Biochemist: The target is the acid stress chaperone HdeA from Alphaproteobacteria, and the binder is a 77-residue minibinder.

Target: MPMRNSLFVLLSLVMAAGAASAEEASVDLAGIGGRTCAYWLSSRDHRQEGTVWIYGFWSGLNYVAVSSQQDQSKANDATMIAAVEAACKGKPSRILATAAWSAYIDSSGK

Starting binder: DSDDEERKERMIRKLESMISQVERLKERALRKTKDPTERREIKAGFDAVIEFLEYLLDKVENGDVDDDEIEFIEELD

In silico complex, binder last:
């Protein structure tokens, strides 16, 4: 009456997949920049991630402004984040990047 | 219909031109910057701008751009 199970499976699967990931999304912070303003403001972790993203984005916008003979933003770090937050609260459904760019233009004296 | 298509084509050309310009500026800035940490920060900033412009370009091409986005694109430079 003892039960006996044969667990021998003779199938051997050899899968060699030594592919290095080239699509590293973490190198590109545009991921949260493509999320809504509501998403950015929805949690402390999202706010922190989006704030880092905004710093990088505005740095790029400063380069674009200088090369286009436009005024650069004069905002300091705290003013910059407050401006983007204000733009986001005005229309939470817009994407963060659009709000950040609009806030940049407003802060540049235009 | 002809006016809508012409407007769409103008937005596409503007976005493509701006992407190309920003890519050239990125290349120049990175060439002038040797510190590895600063290079990563500059690259991340430019890449975020380029990716955003590419996002808008895709929306225009698919007809998904809303009025706020159209106004934004038309006010670029």
């Amino acid at each position: 009456m003892p039960m006996r199970n044969s667990l021998f499976v003779l199938l051997s699967l050899v899968m060699a997949a030594g592919a290095a990931s080239a699509e590293e999304a973490s190198v590109d912070l545009a991921g949260i920049g493509g999320r809504t303003c509501a998403y950015w403001l929805s949690s402390r972790d999202h706010r922190q991630e989006g704030t880092v993203w905004i710093y990088g984005f505005w740095s790029g916008l400063n380069y674009v402004a200088v090369s286009s003979q436009q005024d650069q933003s004069k905002a300091n770090d705290a003013t910059m984040i407050a401006a983007v937050e204000a733009a986001c609260k005005g229309k939470p459904s817009r994407i963060l990047a659009t709000a950040a760019w609009s806030a940049y233009i407003d802060s540049s004296g235009k | 219909d002809s006016d809508d298509e012409e407007r769409k084509e103008r937005m596409i050309r503007k976005l493509e031109s701006m992407i190309s310009q920003v890519e050239r500026l990125k290349e120049r800035a990175l060439r002038k910057t040797k510190d590895p940490t600063e290079r990563r920060e500059i690259k991340a900033g430019f890449d975020a701008v380029i990716e955003f412009l590419e996002y808008l370009l895709d929306k225009v091409e698919n007809g998904d751009v809303d009025d706020d986005e159209i106004e934004f694109i038309e006010e670029l430079d």

How does it sit?

Structural biologist: All structures and binding changes here are computed, with no measurement to confirm them. The binder's second helix supplies most of the interface. Its F52 lies against target F57, I95, A97, T98 and W101, and its V49 against G60, L61, V64 and W101. Binder L53, F72 and L76 also meet W101. Binder I42 and F46 rest on target Y63, and D68 forms a salt bridge with target K91. This is our parent sequence until a mutant improves on it.

Biochemist: Would you expect F52L with D77Y to loosen the binder's hold?

Structural biologist: Yes, it is predicted to loosen. The pose shifts, and L52 gains target L29 but loses I95 and T98, while position 77 makes no lasting contact either way. Leucine may fill the site less well than a broad ring.

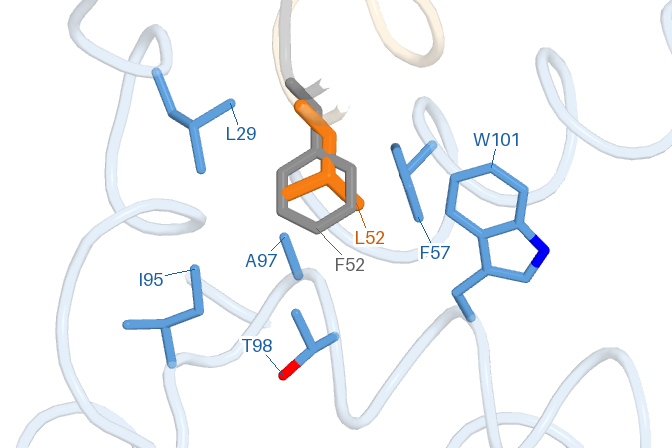
F52L among target L29, F57, I95, A97, T98 and W101, with the old binder laid onto the new pose; the old side chain is gray, the new orange and the target blue. Each close-up shows one of several predicted models, with close polar atoms joined by dashes; the text counts only contacts that most of the models share.

Biochemist: After E51K and L53M, how well should it bind?

Structural biologist: Less well, the prediction says, and in a different pose. K51 lies against target D28 and A30, which the glutamate only grazed, but M53 loses leucine's contact with W101.

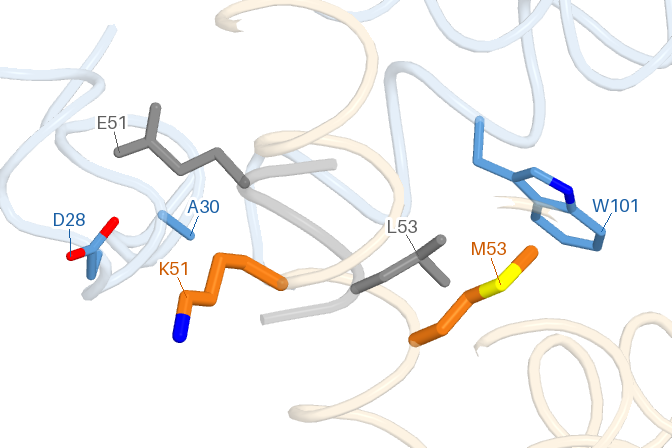
E51K and L53M with target D28, A30 and W101.

Biochemist: Does I42G with G45T impair predicted binding?

Structural biologist: Yes, severely, and no reliable pose emerges. Glycine removes the side chain that rested on target Y63, while threonine adds bulk near G56 and G60. Either could be responsible.

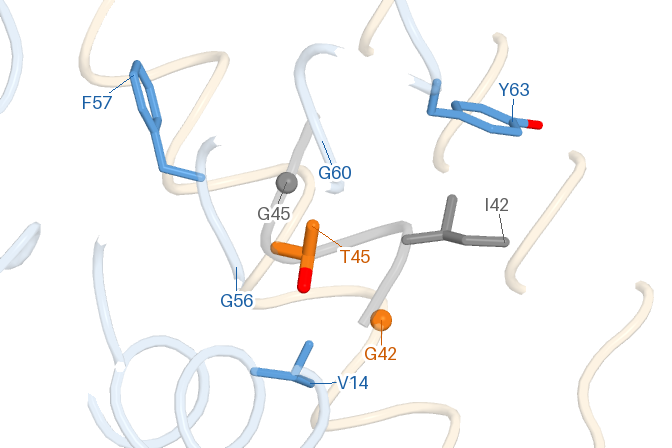
I42G and G45T with target G56, F57, G60 and Y63.

Biochemist: Would you expect E51R with F72R to weaken the hold?

Structural biologist: Yes, the computed hold is far weaker, and the placement uncertain. E51 hardly met the target, but F72 covered its T98 and W101, a surface that may tolerate charge poorly.

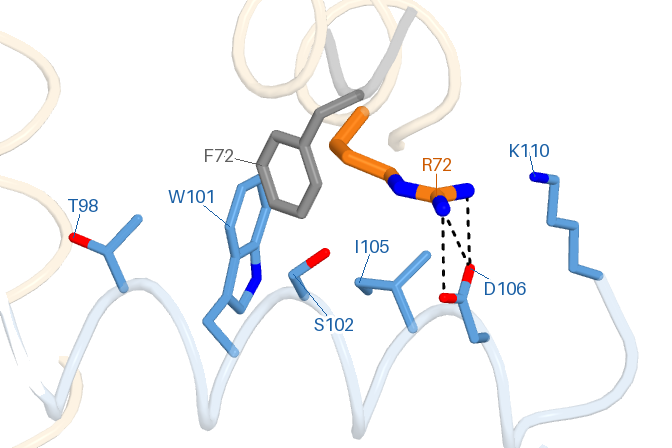
F72R with target T98, W101, S102 and I105.

Biochemist: How does it fare after A48Y and F72M?

Structural biologist: Predicted binding is about the same, so the parent sequence stays. Alanine only brushed target F57, whereas Y48 reaches W53, G56 and F57. M72 keeps target T98 and W101, but the pose shifts and binder V49 leaves W101. Gains and losses may cancel.

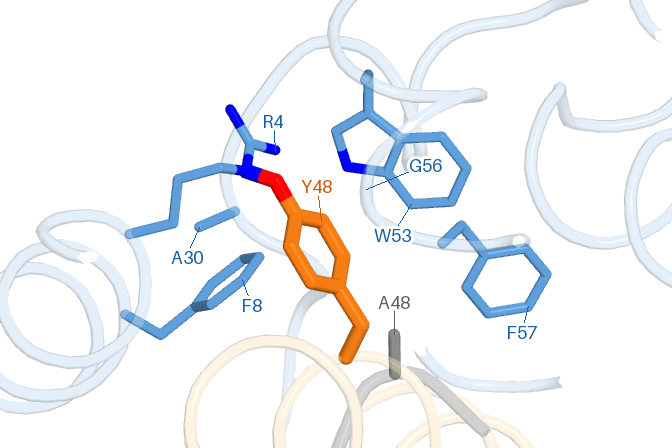
A48Y with target W53, G56 and F57.

Biochemist: Is F72K with L76M predicted to impair binding?

Structural biologist: Yes, modelled binding drops. Both stay on target W101, with K72 trading T98 for S102. In the shifted pose, binder L56 reaches W101, but V49 and L53 leave it, and the salt bridge to target K91 breaks.

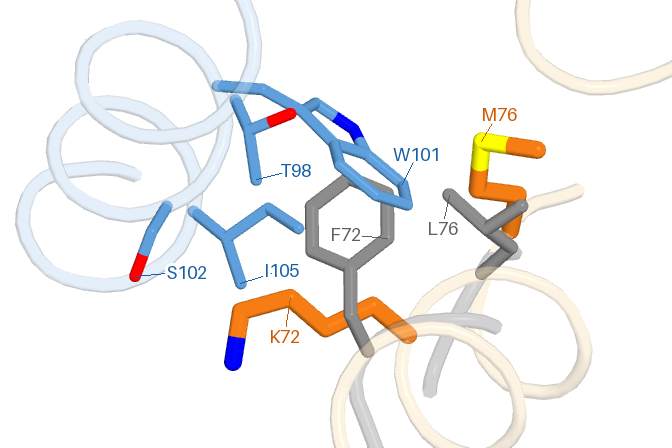
F72K and L76M with target T98, W101, S102 and I105.

Biochemist: Would you expect F52R with L76W to loosen its grip?

Structural biologist: Yes, a large loss is predicted, with no trustworthy pose. Arginine brings charge into the mostly nonpolar site F52 occupied, and tryptophan may crowd target W101.

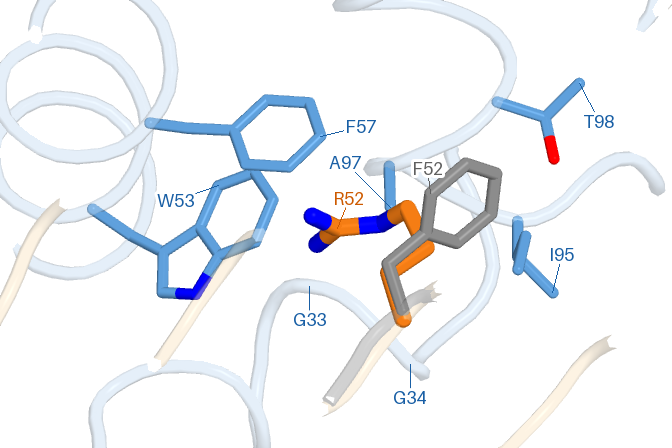
F52R near target F57, I95, A97 and T98, with the mutant laid onto the parent's pose.

Biochemist: With G45I and F72H, how well should it bind?

Structural biologist: Probably less well, going by the prediction. I45 now meets target G56 and S59, and H72 swaps T98 for S102 and I105 while keeping W101. But the binder shifts, and its V49, L53 and L76 all leave W101, a loss that L56's arrival may not offset.

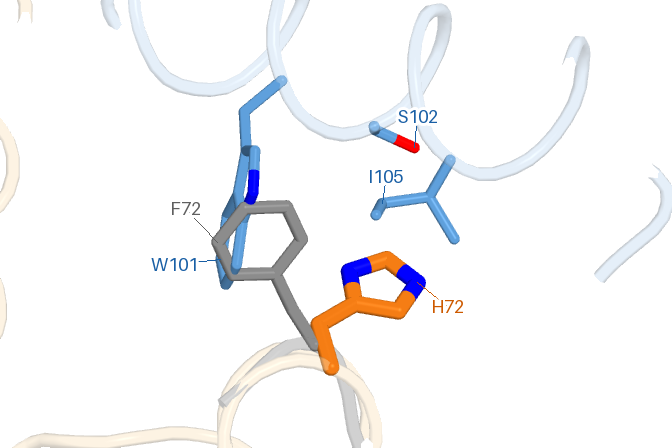
F72H with target W101, S102 and I105, the old binder laid onto the new pose.

Biochemist: Do A48I and F52S together impair modelled binding?

Structural biologist: Yes, the predicted loss is large, and the pose unresolved. Small, polar serine probably leaves F52's site unfilled, though the added bulk of I48 near target F57 could also contribute.

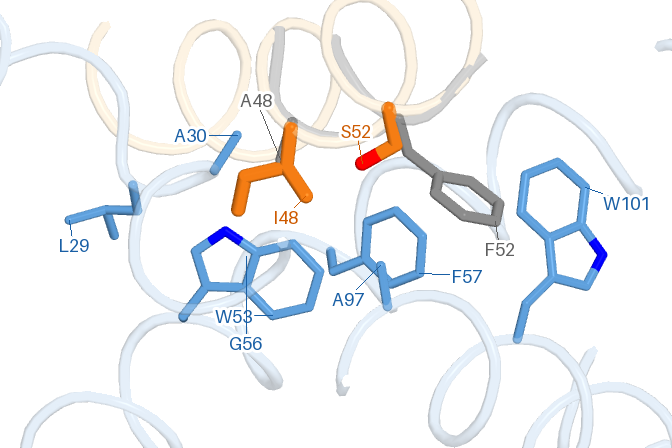
A48I and F52S near target F57, A97 and W101, with the mutant laid onto the parent's pose.

Biochemist: Would you expect E51A with L76H to loosen the hold?

Structural biologist: Yes, it is computed to loosen, without a dependable pose. E51 made little contact, so I suspect the more polar histidine replacing leucine on target W101.

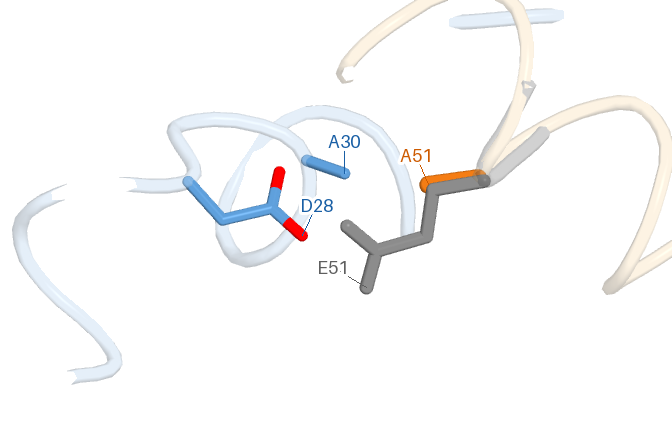
E51A near target D28 and A30, with the mutant laid onto the parent's pose.

Biochemist: How is binding after L53M and D77G?

Structural biologist: It is predicted to weaken, and the placement is unclear. D77 had no lasting contact, whereas L53 lay on target W101. Both mutants containing L53M fare worse, hinting that leucine's shape matters.

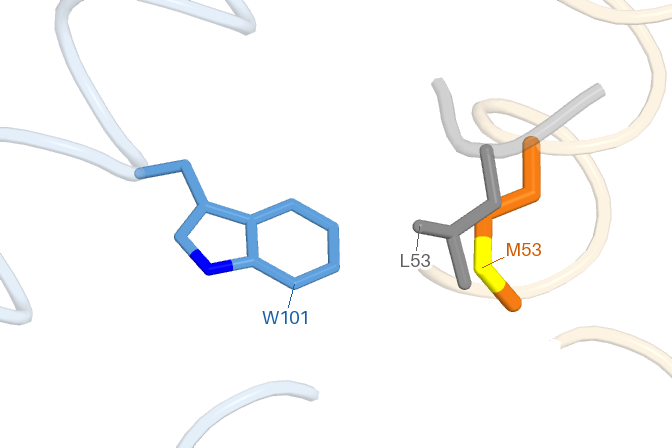
L53M with target W101.

Biochemist: Should R28K with F46K impair binding?

Structural biologist: Yes, predicted binding falls sharply, with no credible pose. Binder R28 only skimmed target S67, so the likelier cause is a charged lysine replacing the ring against Y63.

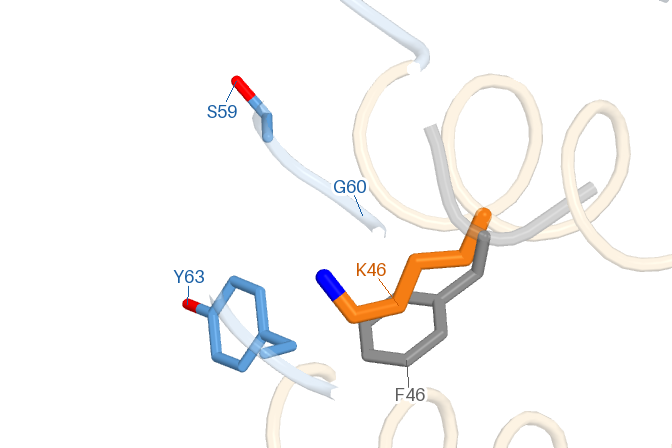
F46K near target S59, G60 and Y63, with the mutant laid onto the parent's pose.

Biochemist: Would you expect F52L with L53A to slacken the hold?

Structural biologist: Yes, greatly in the prediction, which settles on no pose. Both side chains met target W101, and shrinking them together probably leaves it poorly covered.

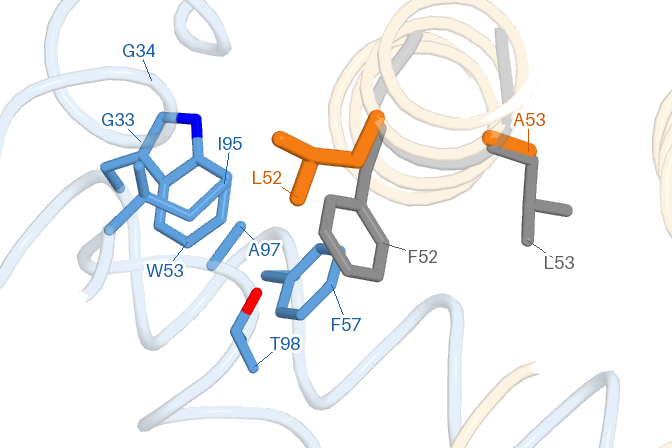
F52L and L53A near target F57, I95, A97 and T98, with the mutant laid onto the parent's pose.

Biochemist: After G45H and V49H, how well should it bind?

Structural biologist: Far less well, by the prediction, and the pose is uncertain. Both positions face target G60, where helices can approach closely, and two polar rings may not fit.

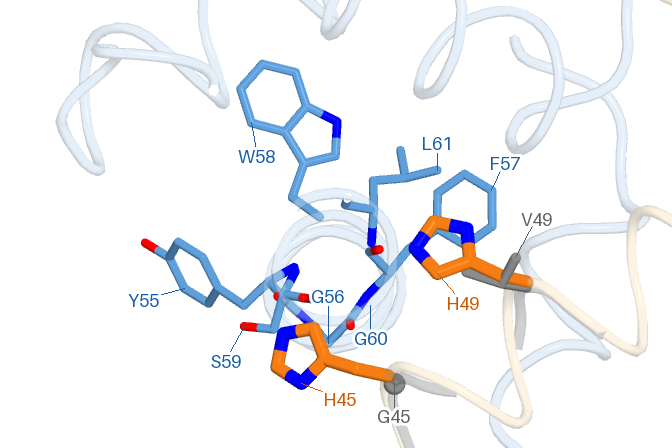
G45H and V49H near target G56, F57, G60 and L61, with the mutant laid onto the parent's pose.

Biochemist: Does I42Y with D47S impair computed binding?

Structural biologist: Yes, a steep drop is predicted, with no reliable placement. D47 had no stable target contact. Tyrosine may fit against target Y63 less well than isoleucine did.

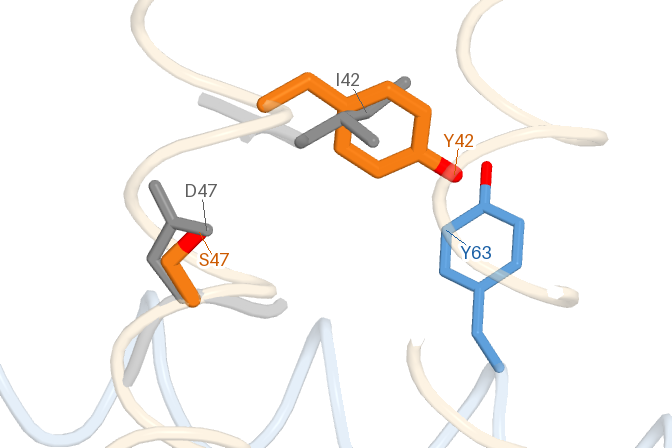
I42Y and D47S near target Y63, with the mutant laid onto the parent's pose.

Biochemist: Would you expect V49M with Y55V to loosen the hold?

Structural biologist: Yes, the modelled hold is much looser, and the pose undetermined. Methionine may be too long for valine's place by target G60 and L61, while V55 may fall short of target I95, which tyrosine reached.

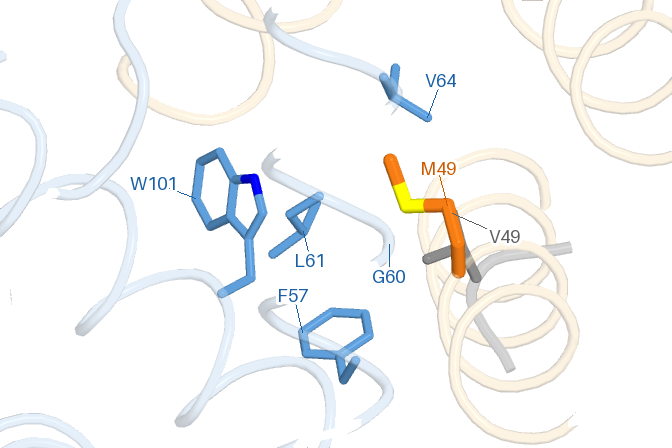
V49M with target F57, G60, L61, V64 and W101.

Biochemist: After F46L and F72I, how well should it bind?

Structural biologist: Far better, according to the prediction, and this becomes the parent sequence. L46 keeps target Y63 and adds G60, while I72 keeps W101 but loses T98. As the pose shifts, binder V49 leaves W101, L25 gains target Y63 and V64, and D68 forms a salt bridge with target R94. Smaller nonpolar side chains may let the binder seat better, though neither mutation can be credited alone.

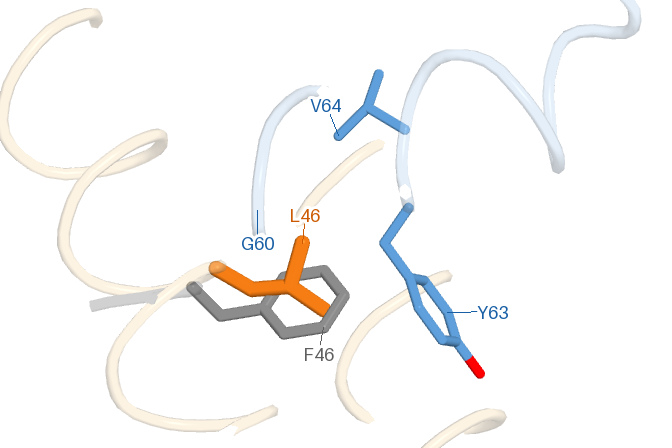
F46L with target G60, Y63 and V64.

Biochemist: On that parent sequence, should V49S with L53I impair binding?

Structural biologist: Yes, predicted binding is much weaker, with no convincing pose. Serine gives up valine's nonpolar surface against target F57, G60 and L61, and isoleucine branches differently from the leucine on W101.

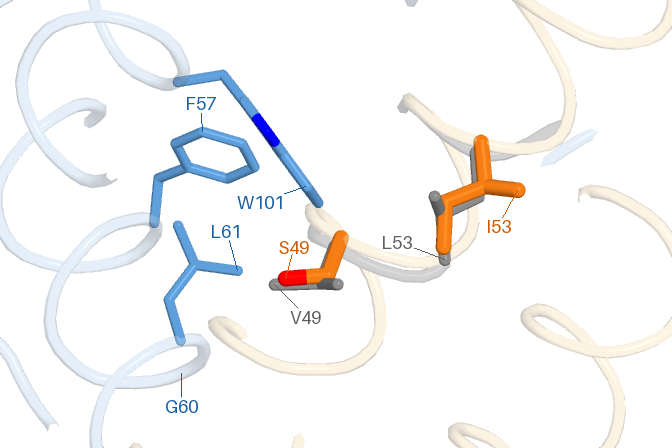
V49S and L53I with target F57, G60, L61 and W101.

Biochemist: Would you expect D58A with E69Q to loosen the hold?

Structural biologist: No, it is predicted to tighten, so both are kept. The two acids only grazed the target. Now A58 rests on its V27, Q69 hydrogen-bonds to its T98, and binder D68 nestles against K91. Neutral side chains may suit these uncharged partners better.

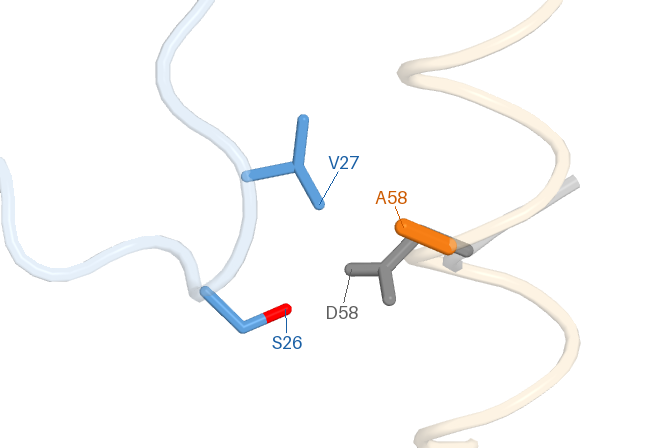
D58A with target S26 and V27.

Biochemist: Which design is best overall?

Structural biologist: The one carrying F46L, D58A, E69Q and F72I. It is predicted to bind far better than the start, and its interface is modelled with confidence.

Final binder: DSDDEERKERMIRKLESMISQVERLKERALRKTKDPTERREIKAGLDAVIEFLEYLLAKVENGDVDDDQIEIIEELD

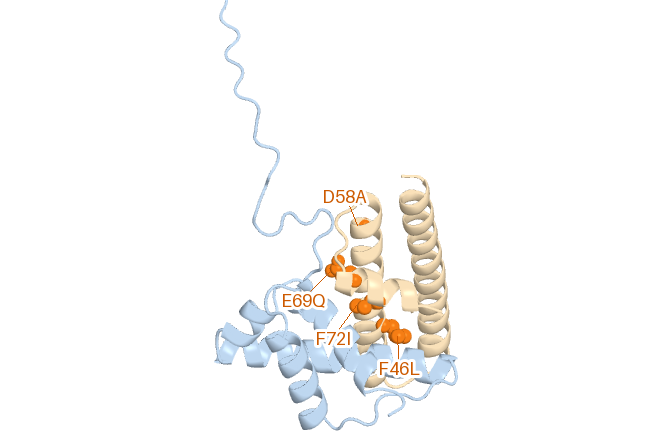
The final complex, with the target pale blue, the binder pale orange and the changed side chains as orange spheres.

Biochemist: So what does this target want from a binder?

Structural biologist: The predictions favor a closely fitted nonpolar face, though paired mutations make each position's role an inference. That means aromatic F52 against target F57, A97, T98 and W101, with binder L53, I72 and L76 also around W101. Small V49 and mid-sized L46 suit the surface at target G60, and binder L25 and I42 cover Y63. At the edges, binder Y55 and A58 meet target V27, D68 pairs with target K91 and R94, and Q69 hydrogen-bonds to target T98.

The predictions disfavor positive charge at binder positions 46, 52 and 72, bulk at 45, and replacing I42, V49, F52, L53 or L76, even with similar residues. Extra contacts alone are not enough: the modelled gains come with a reseated nonpolar face and with neutral edge residues that meet their partners.